# A nanobody against an SMI1/KNR4 family protein, one mutation at a time

The surface this nanobody covers, on an SMI1/KNR4 family protein from Actinomycetes, is built mostly from helices and loops. Aspartates and glutamates are scattered across it, with aromatic side chains among them.

Target sequence: MGHRTGNDEVLDIQDLWDDSPYALRDYVEDTPPTPELIAELEAELGGYRLPRSYVALMRAHNGGVPNRAFFPLPGVSSPDQATGVAVNGVYGIGRTKPNSLGGEFGSRFWIEEWEYPDLGVYFADTPSAGHDMLAFDYRAHGRTGEPTVVHVDQEDDFRVTPLAENFTAFVRGLVEWRGRARAGTKP

Starting nanobody: QVQLQESGGGLVQAGGSLRLSCTTSGFTFKRYGMSWFRQAPGEEREFVGEITSSGRRTRYADSVKGRFTISRDNAKNTFYLQMNSLKTEDTAVYYCARSDPKSAGGYYGSLYGPWGQGTQVTVSS

Structure prediction before any mutation:
Amino acid sequence: MGHRTGNDEVLDIQDLWDDSPYALRDYVEDTPPTPELIAELEAELGGYRLPRSYVALMRAHNGGVPNRAFFPLPGVSSPDQATGVAVNGVYGIGRTKPNSLGGEFGSRFWIEEWEYPDLGVYFADTPSAGHDMLAFDYRAHGRTGEPTVVHVDQEDDFRVTPLAENFTAFVRGLVEWRGRARAGTKP
Amino acid sequence: QVQLQESGGGLVQAGGSLRLSCTTSGFTFKRYGMSWFRQAPGEEREFVGEITSSGRRTRYADSVKGRFTISRDNAKNTFYLQMNSLKTEDTAVYYCARSDPKSAGGYYGSLYGPWGQGTQVTVSS
Repeated sequence: MGHRTGNDEVLDIQDLWDDSPYALRDYVEDTPPTPELIAELEAELGGYRLPRSYVALMRAHNGGVPNRAFFPLPGVSSPDQATGVAVNGVYGIGRTKPNSLGGEFGSRFWIEEWEYPDLGVYFADTPSAGHDMLAFDYRAHGRTGEPTVVHVDQEDDFRVTPLAENFTAFVRGLVEWRGRARAGTKP
Repeated sequence: QVQLQESGGGLVQAGGSLRLSCTTSGFTFKRYGMSWFRQAPGEEREFVGEITSSGRRTRYADSVKGRFTISRDNAKNTFYLQMNSLKTEDTAVYYCARSDPKSAGGYYGSLYGPWGQGTQVTVSS
């Protein structure tokens, strides 16, 4: 019997997802991804192999809004700068929800329409409504290697900031976000 | 400070044409979508159309398809509405607005803004 490492494990985090009507409407695909759909989307998104830990989590809950929605970073203080990155939702492996890898606001939309760098797969959004995004970054280890997780800031010339070594570390690093209620509010 | 200013409004006879401009400053224009809305007296503000930052996608309200054309000039930070075959029903104050990437033709209506001051278009018969 083979021992599983952290890369293959399904994350077992209590109360990870907020299954509000908003999350179910816009993020959570109705079904787990099939192997065929995964392969199709990997090819469509540029030949990037999705991390096994991400696939395992999406098979258990395919997309969603995390209850812990802030990734803290050490950083230089500024008047308006949070010391981290807020997360609105994690994209599922699917095509039917607007916030899914193959949906209307999927990874290719950001690259093709909004000129985000093609460094990997944009897999999570923020309250900014597309002015920054979270991505799997494949530049260090190649399209079939384990990507890091990065933040990409459109308003700062697409500056890339590393967040975590891999998807598992990213999810485990999420903490409660006090400003979460601002996504989708009126102007 | 983000600023949008519409111009080019005026009085025109039905069947005529008019071109509106929206001049912008205070943000990186090429990174945002831009939208036109209009509001007739006593009516709600109505979506007219929008264009993505790249210019590759445009969307129009059904009432204006085929008659109105949206374009942008990123070198001049300016956004345009060409209105042809005007009808008296097109009489309204026309507003430009900056659109966040996820506005998607009004899908998330709260993502439009800031807004310009508006320019009056009056179509007489």

Every structure and binding outcome here is a computed prediction, with no experiment behind it. Each variant is made from the best design so far and compared with it.

## CDR3 and CDR2 near the target's E104 to E113 stretch

A104F puts a phenylalanine in the binder's CDR3 loop. The alanine's contacts are unknown, because the starting design cannot be placed reliably on the target. Computed binding goes up sharply, and the mutation is kept. The new ring only grazes target E104 and F105, too little contact to explain so large a gain.

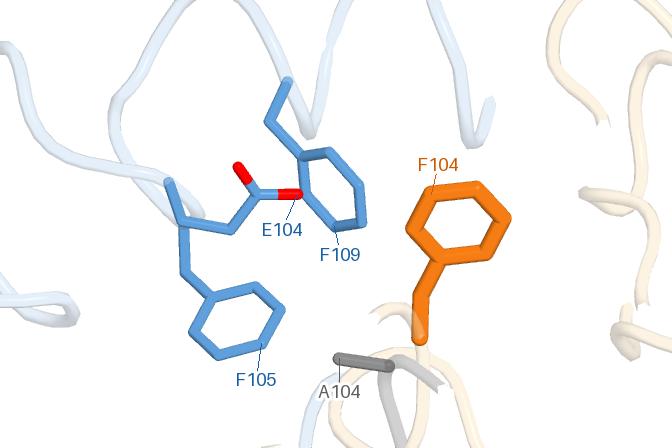
A104F near target E104, F105 and F109, with the old side chain in gray, the new one in orange and target residues in blue. Dashes in these pictures mark polar contacts in a single prediction; a bond that most other predictions lack is treated as absent in the text.

In CDR2, R57Y replaces an arginine that forms a salt bridge with target E104 and rests against E113. Computed binding hardly moves, so the arginine stays. The tyrosine lies against target E112 and E113, while binder S54 loses its hydrogen bond to the E113 backbone and binder Y107 leaves E104. Gains and losses may roughly cancel.

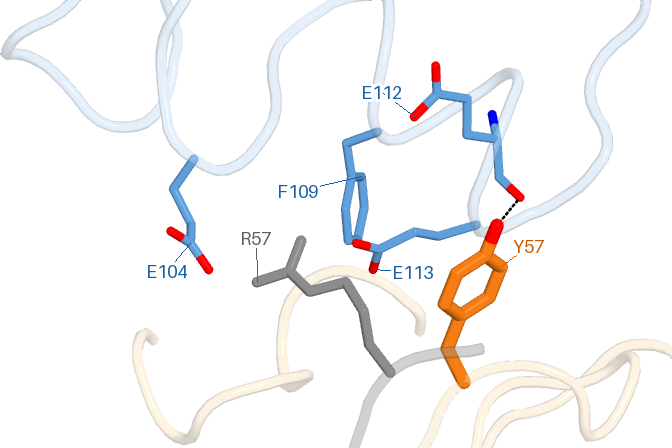
R57Y with target E104, F109, E112 and E113.

S103A removes the hydroxyl from a CDR3 serine that has no lasting contact with the target. The mutation is expected to help, and it joins A104F in the best design so far. Alanine makes no steady contact either, and binder R57 loses its salt bridge to target E104. The contacts do not explain the gain, though alanine might favor a useful loop shape.

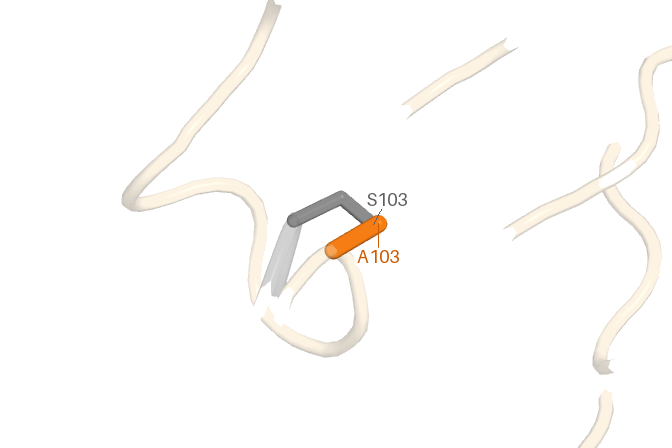
S103A, with no target residue near enough to draw.

## CDR3 beside target D26, N99 and E104

Y108F takes the hydroxyl off a binder tyrosine that hydrogen bonds to target D26 and N99 and leans on F105. Computed binding goes down steeply. The ring still meets F105, and binder R57 regains its salt bridge, but the hydrogen bonds are gone. That suggests the hydroxyl supplies much of this tyrosine's value.

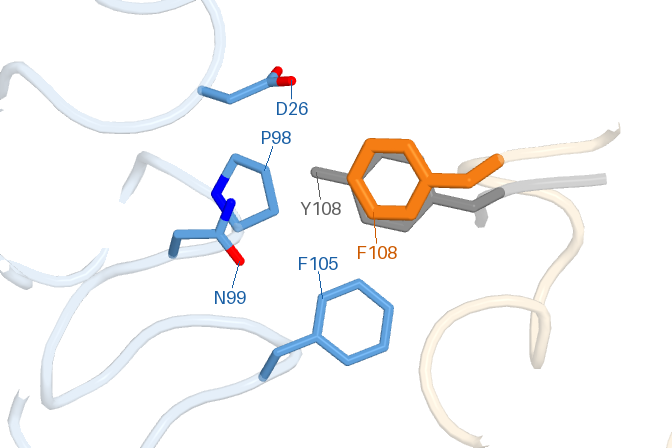
Y108F among target D26, P98, N99 and F105.

Binder G105 only brushes target E104, and G105L gives it a branched, greasy side chain. This is expected to hurt. Leucine presses against E104, while binder D100 loses its packing against target A129. A carboxylate is probably a poor partner for leucine, and the loop may also need glycine's flexibility.

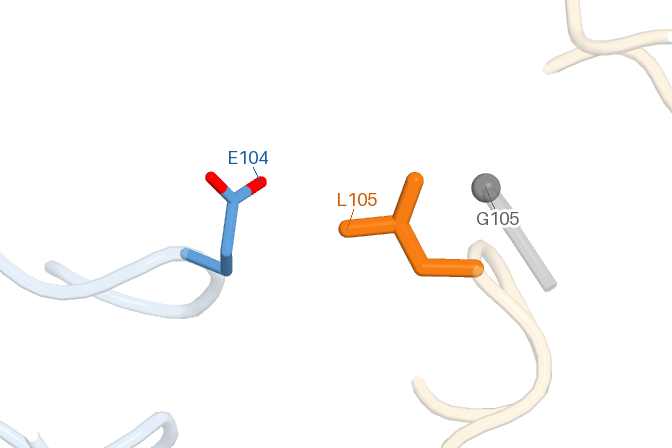
G105L beside target E104.

## The target loop at A129 and H131

D100M replaces a CDR3 aspartate that sits against target A129 and hydrogen bonds to H131. The result is a large drop in computed binding. Methionine lies against H131 without the hydrogen bond, and nonpolar contact appears to be a poor substitute.

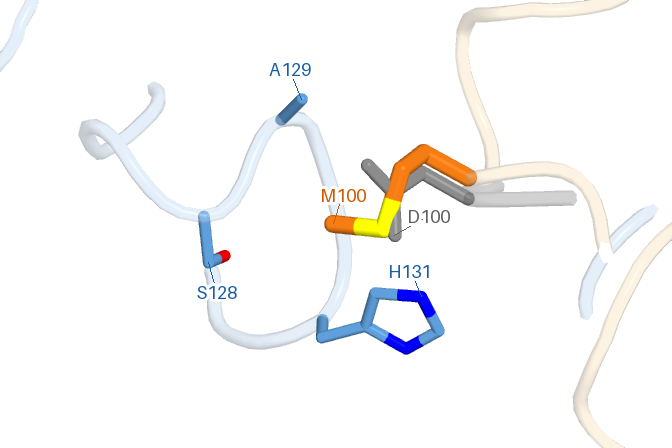
D100M with target S128, A129 and H131.

D100S puts a small polar residue in place of the same aspartate, with its contacts to A129 and H131. Computed binding goes down, though less than with methionine. Serine only skims those target residues, so polarity alone seems insufficient without aspartate's reach or charge.

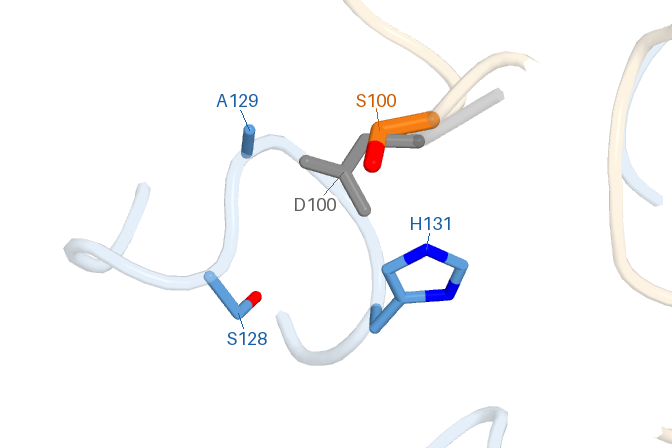
D100S with target S128, A129 and H131.

## The target helix from F109 to W114

In the best design so far, still S103A/A104F, binder F104 rests on target F109. Shrinking it with F104S is expected to hurt badly. Serine still touches F109, and binder R59 gains a salt bridge to target E113, but binder Y108 loses its hydrogen bond to N99 and its packing with F105. The large ring may help position the rest of CDR3.

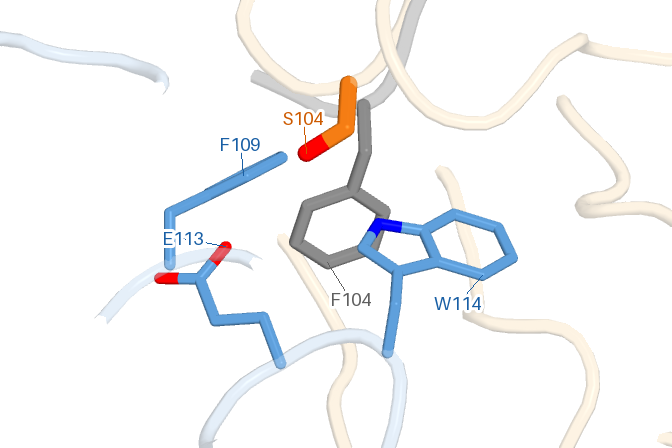
F104S near target F109, E113 and W114.

R57Y returns, now with S103A present, where the binder's arginine lies against target E113 and has no salt bridge to E104. Computed binding goes up, and the mutation is carried forward. The tyrosine packs along target E112 and E113 and hydrogen bonds to the E112 backbone, while binder Y107 gains a hydrogen bond to target D26.

The arginine plausibly has less to lose this time, and the tyrosine finds a better fit. A mutation that is neutral in one background can be worth retesting in another.

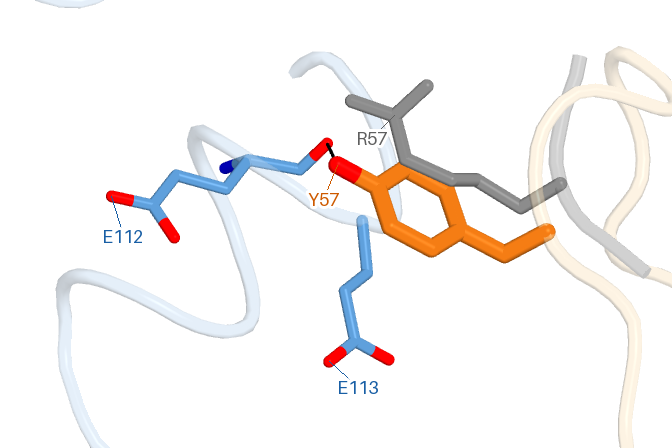
R57Y beside target E112 and E113.

## Around target W110, D125 and H131

K102G strips the side chain from a CDR3 lysine that lies against target F105, W110, D125 and A129. This lysine also forms a salt bridge with D125, a hydrogen bond to N99 and a backbone-to-backbone hydrogen bond with A129. Computed binding falls a long way, and the variant has no dependable placement on the target. The lysine likely acts as an anchor, its hydrocarbon stem against the rings and its charged tip at the aspartate.

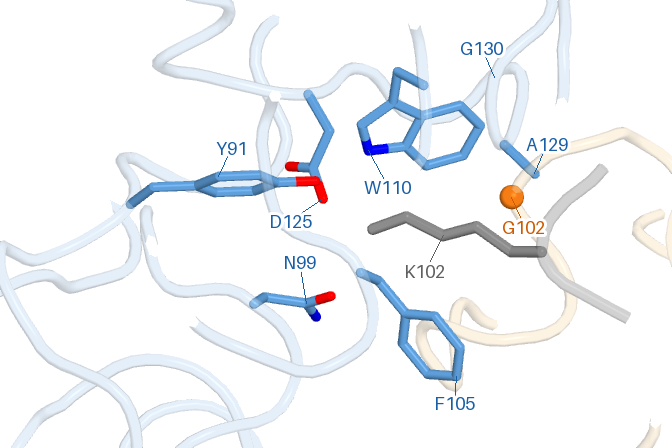
K102G amid target residues including N99, F105, W110, D125 and A129.

K102F exchanges that lysine, with its aromatic neighbors and its bridge to target D125, for a ring. This is expected to hurt severely. No reliable pose emerges, so new contacts cannot be read. Hydrophobic bulk apparently cannot stand in for a slender, positively charged side chain.

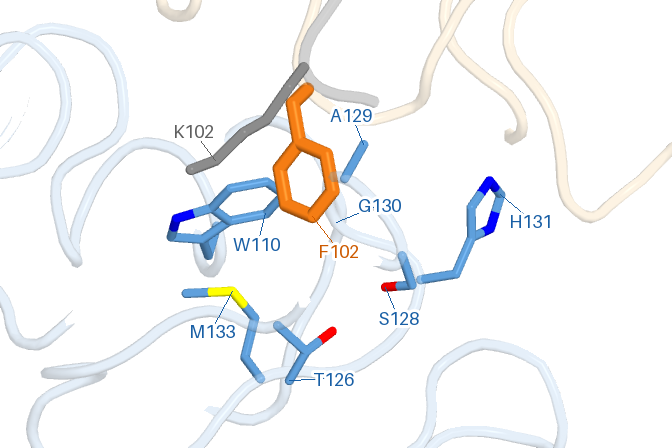
K102F laid onto the earlier design's pose, near target residues including W110, A129, H131 and M133.

Over in CDR1, Y32L changes a tyrosine that leans on target H131. Computed binding drops sharply, leaving the binder's position uncertain. A flat aromatic ring may suit the histidine better than branched leucine does, although there are no new contacts to check this against.

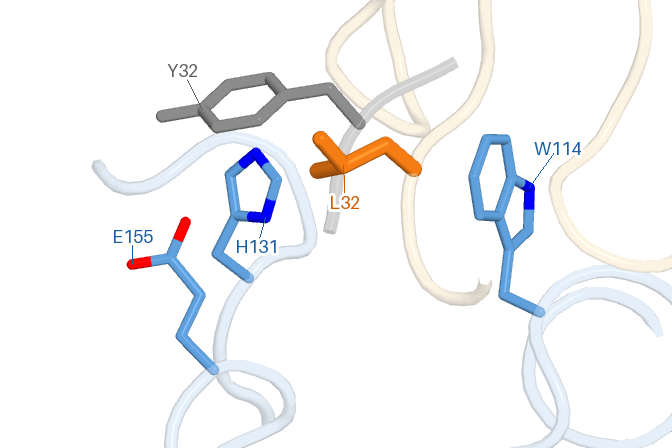
Y32L with target W114, H131 and E155.

K102I places a branched aliphatic residue where the binder's lysine touches target F105 and W110 and bonds to N99 and D125. Computed binding goes far down, and no trustworthy pose is found. Like glycine and phenylalanine, isoleucine offers D125 no positive charge, a likely shared cause of these losses.

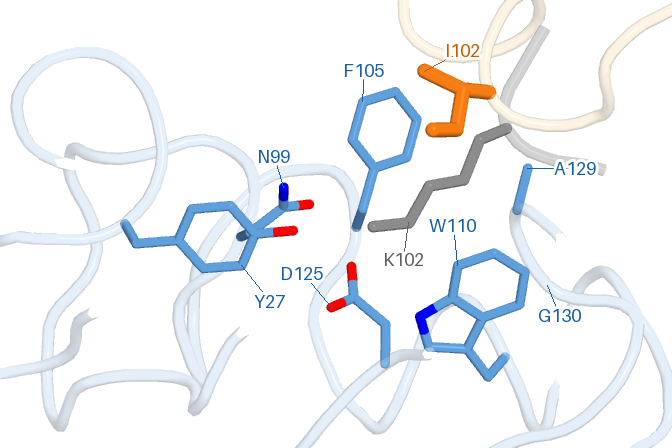
K102I amid target residues including Y27, N99, F105, W110 and D125.

## CDR3 beside target W114

With R57Y in the best design so far, binder F104 sits against target W114. In this setting, F104S is expected to hurt a great deal. Serine holds no steady contact, the binder shifts on the target, and binder Y107 loses its hydrogen bond to target D26. Again the ring seems to support contacts further along the loop.

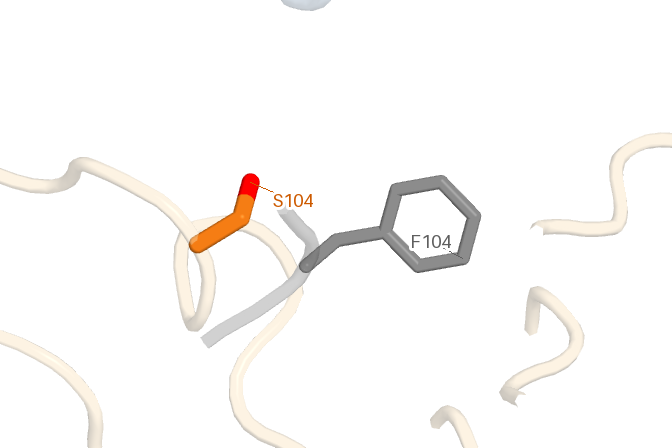
F104S with the old binder laid onto the new pose and no target residue near enough to draw.

F104L swaps the same binder ring, resting on target W114, for a smaller hydrophobic side chain. Computed binding goes down by a wide margin. Leucine only grazes target F105 and F109, and a new hydrogen bond from binder R31 to the target's Q154 backbone does not compensate. Hydrophobicity alone appears insufficient without phenylalanine's size or flat shape.

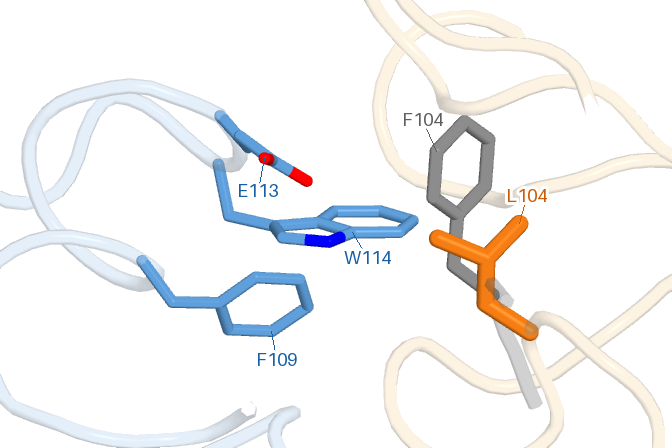
F104L near target F109, E113 and W114.

## The interface as a whole

The best design overall is R57Y/S103A/A104F. Its computed binding is far above that of the start, and its interface is predicted with confidence.

Final sequence: QVQLQESGGGLVQAGGSLRLSCTTSGFTFKRYGMSWFRQAPGEEREFVGEITSSGRYTRYADSVKGRFTISRDNAKNTFYLQMNSLKTEDTAVYYCARSDPKAFGGYYGSLYGPWGQGTQVTVSS

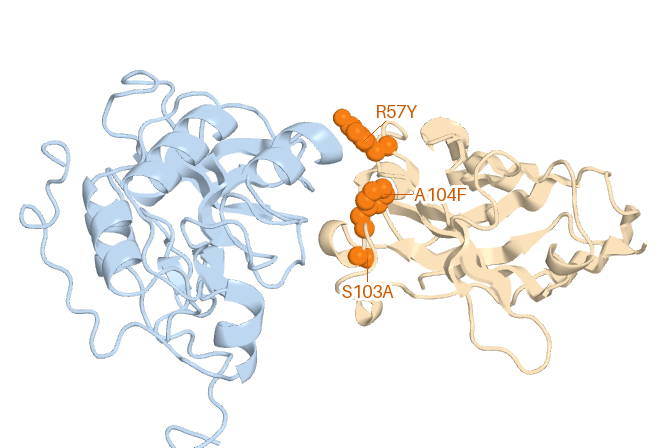
The final complex, with the target in pale blue, the binder in pale orange and the side chains of R57Y/S103A/A104F as orange spheres.

The predictions favor an interface carried largely by the binder's CDR3. They call for lysine at 102 to pair with target D125, aspartate at 100 to hydrogen bond to H131, and tyrosine at 108 to reach D26 and N99. They also prefer phenylalanine at 104 beside target W114, flanked by alanine at 103 and glycine at 105.

Outside CDR3, tyrosine is favored at binder position 32, against target H131. It is also favored at 57, along target E112 and E113, once alanine occupies 103. Binder R31 forms a salt bridge with target D157, and binder P101 packs against W110 and W114, but no variant tests those positions.

The predictions argue against trading the charged or hydrogen-bonding groups at binder positions 100, 102 and 108 for plain hydrophobic contact. They also disfavor shortening the side chains at 100 and 102, removing the rings at 32 and 104, and adding leucine's bulk at 105.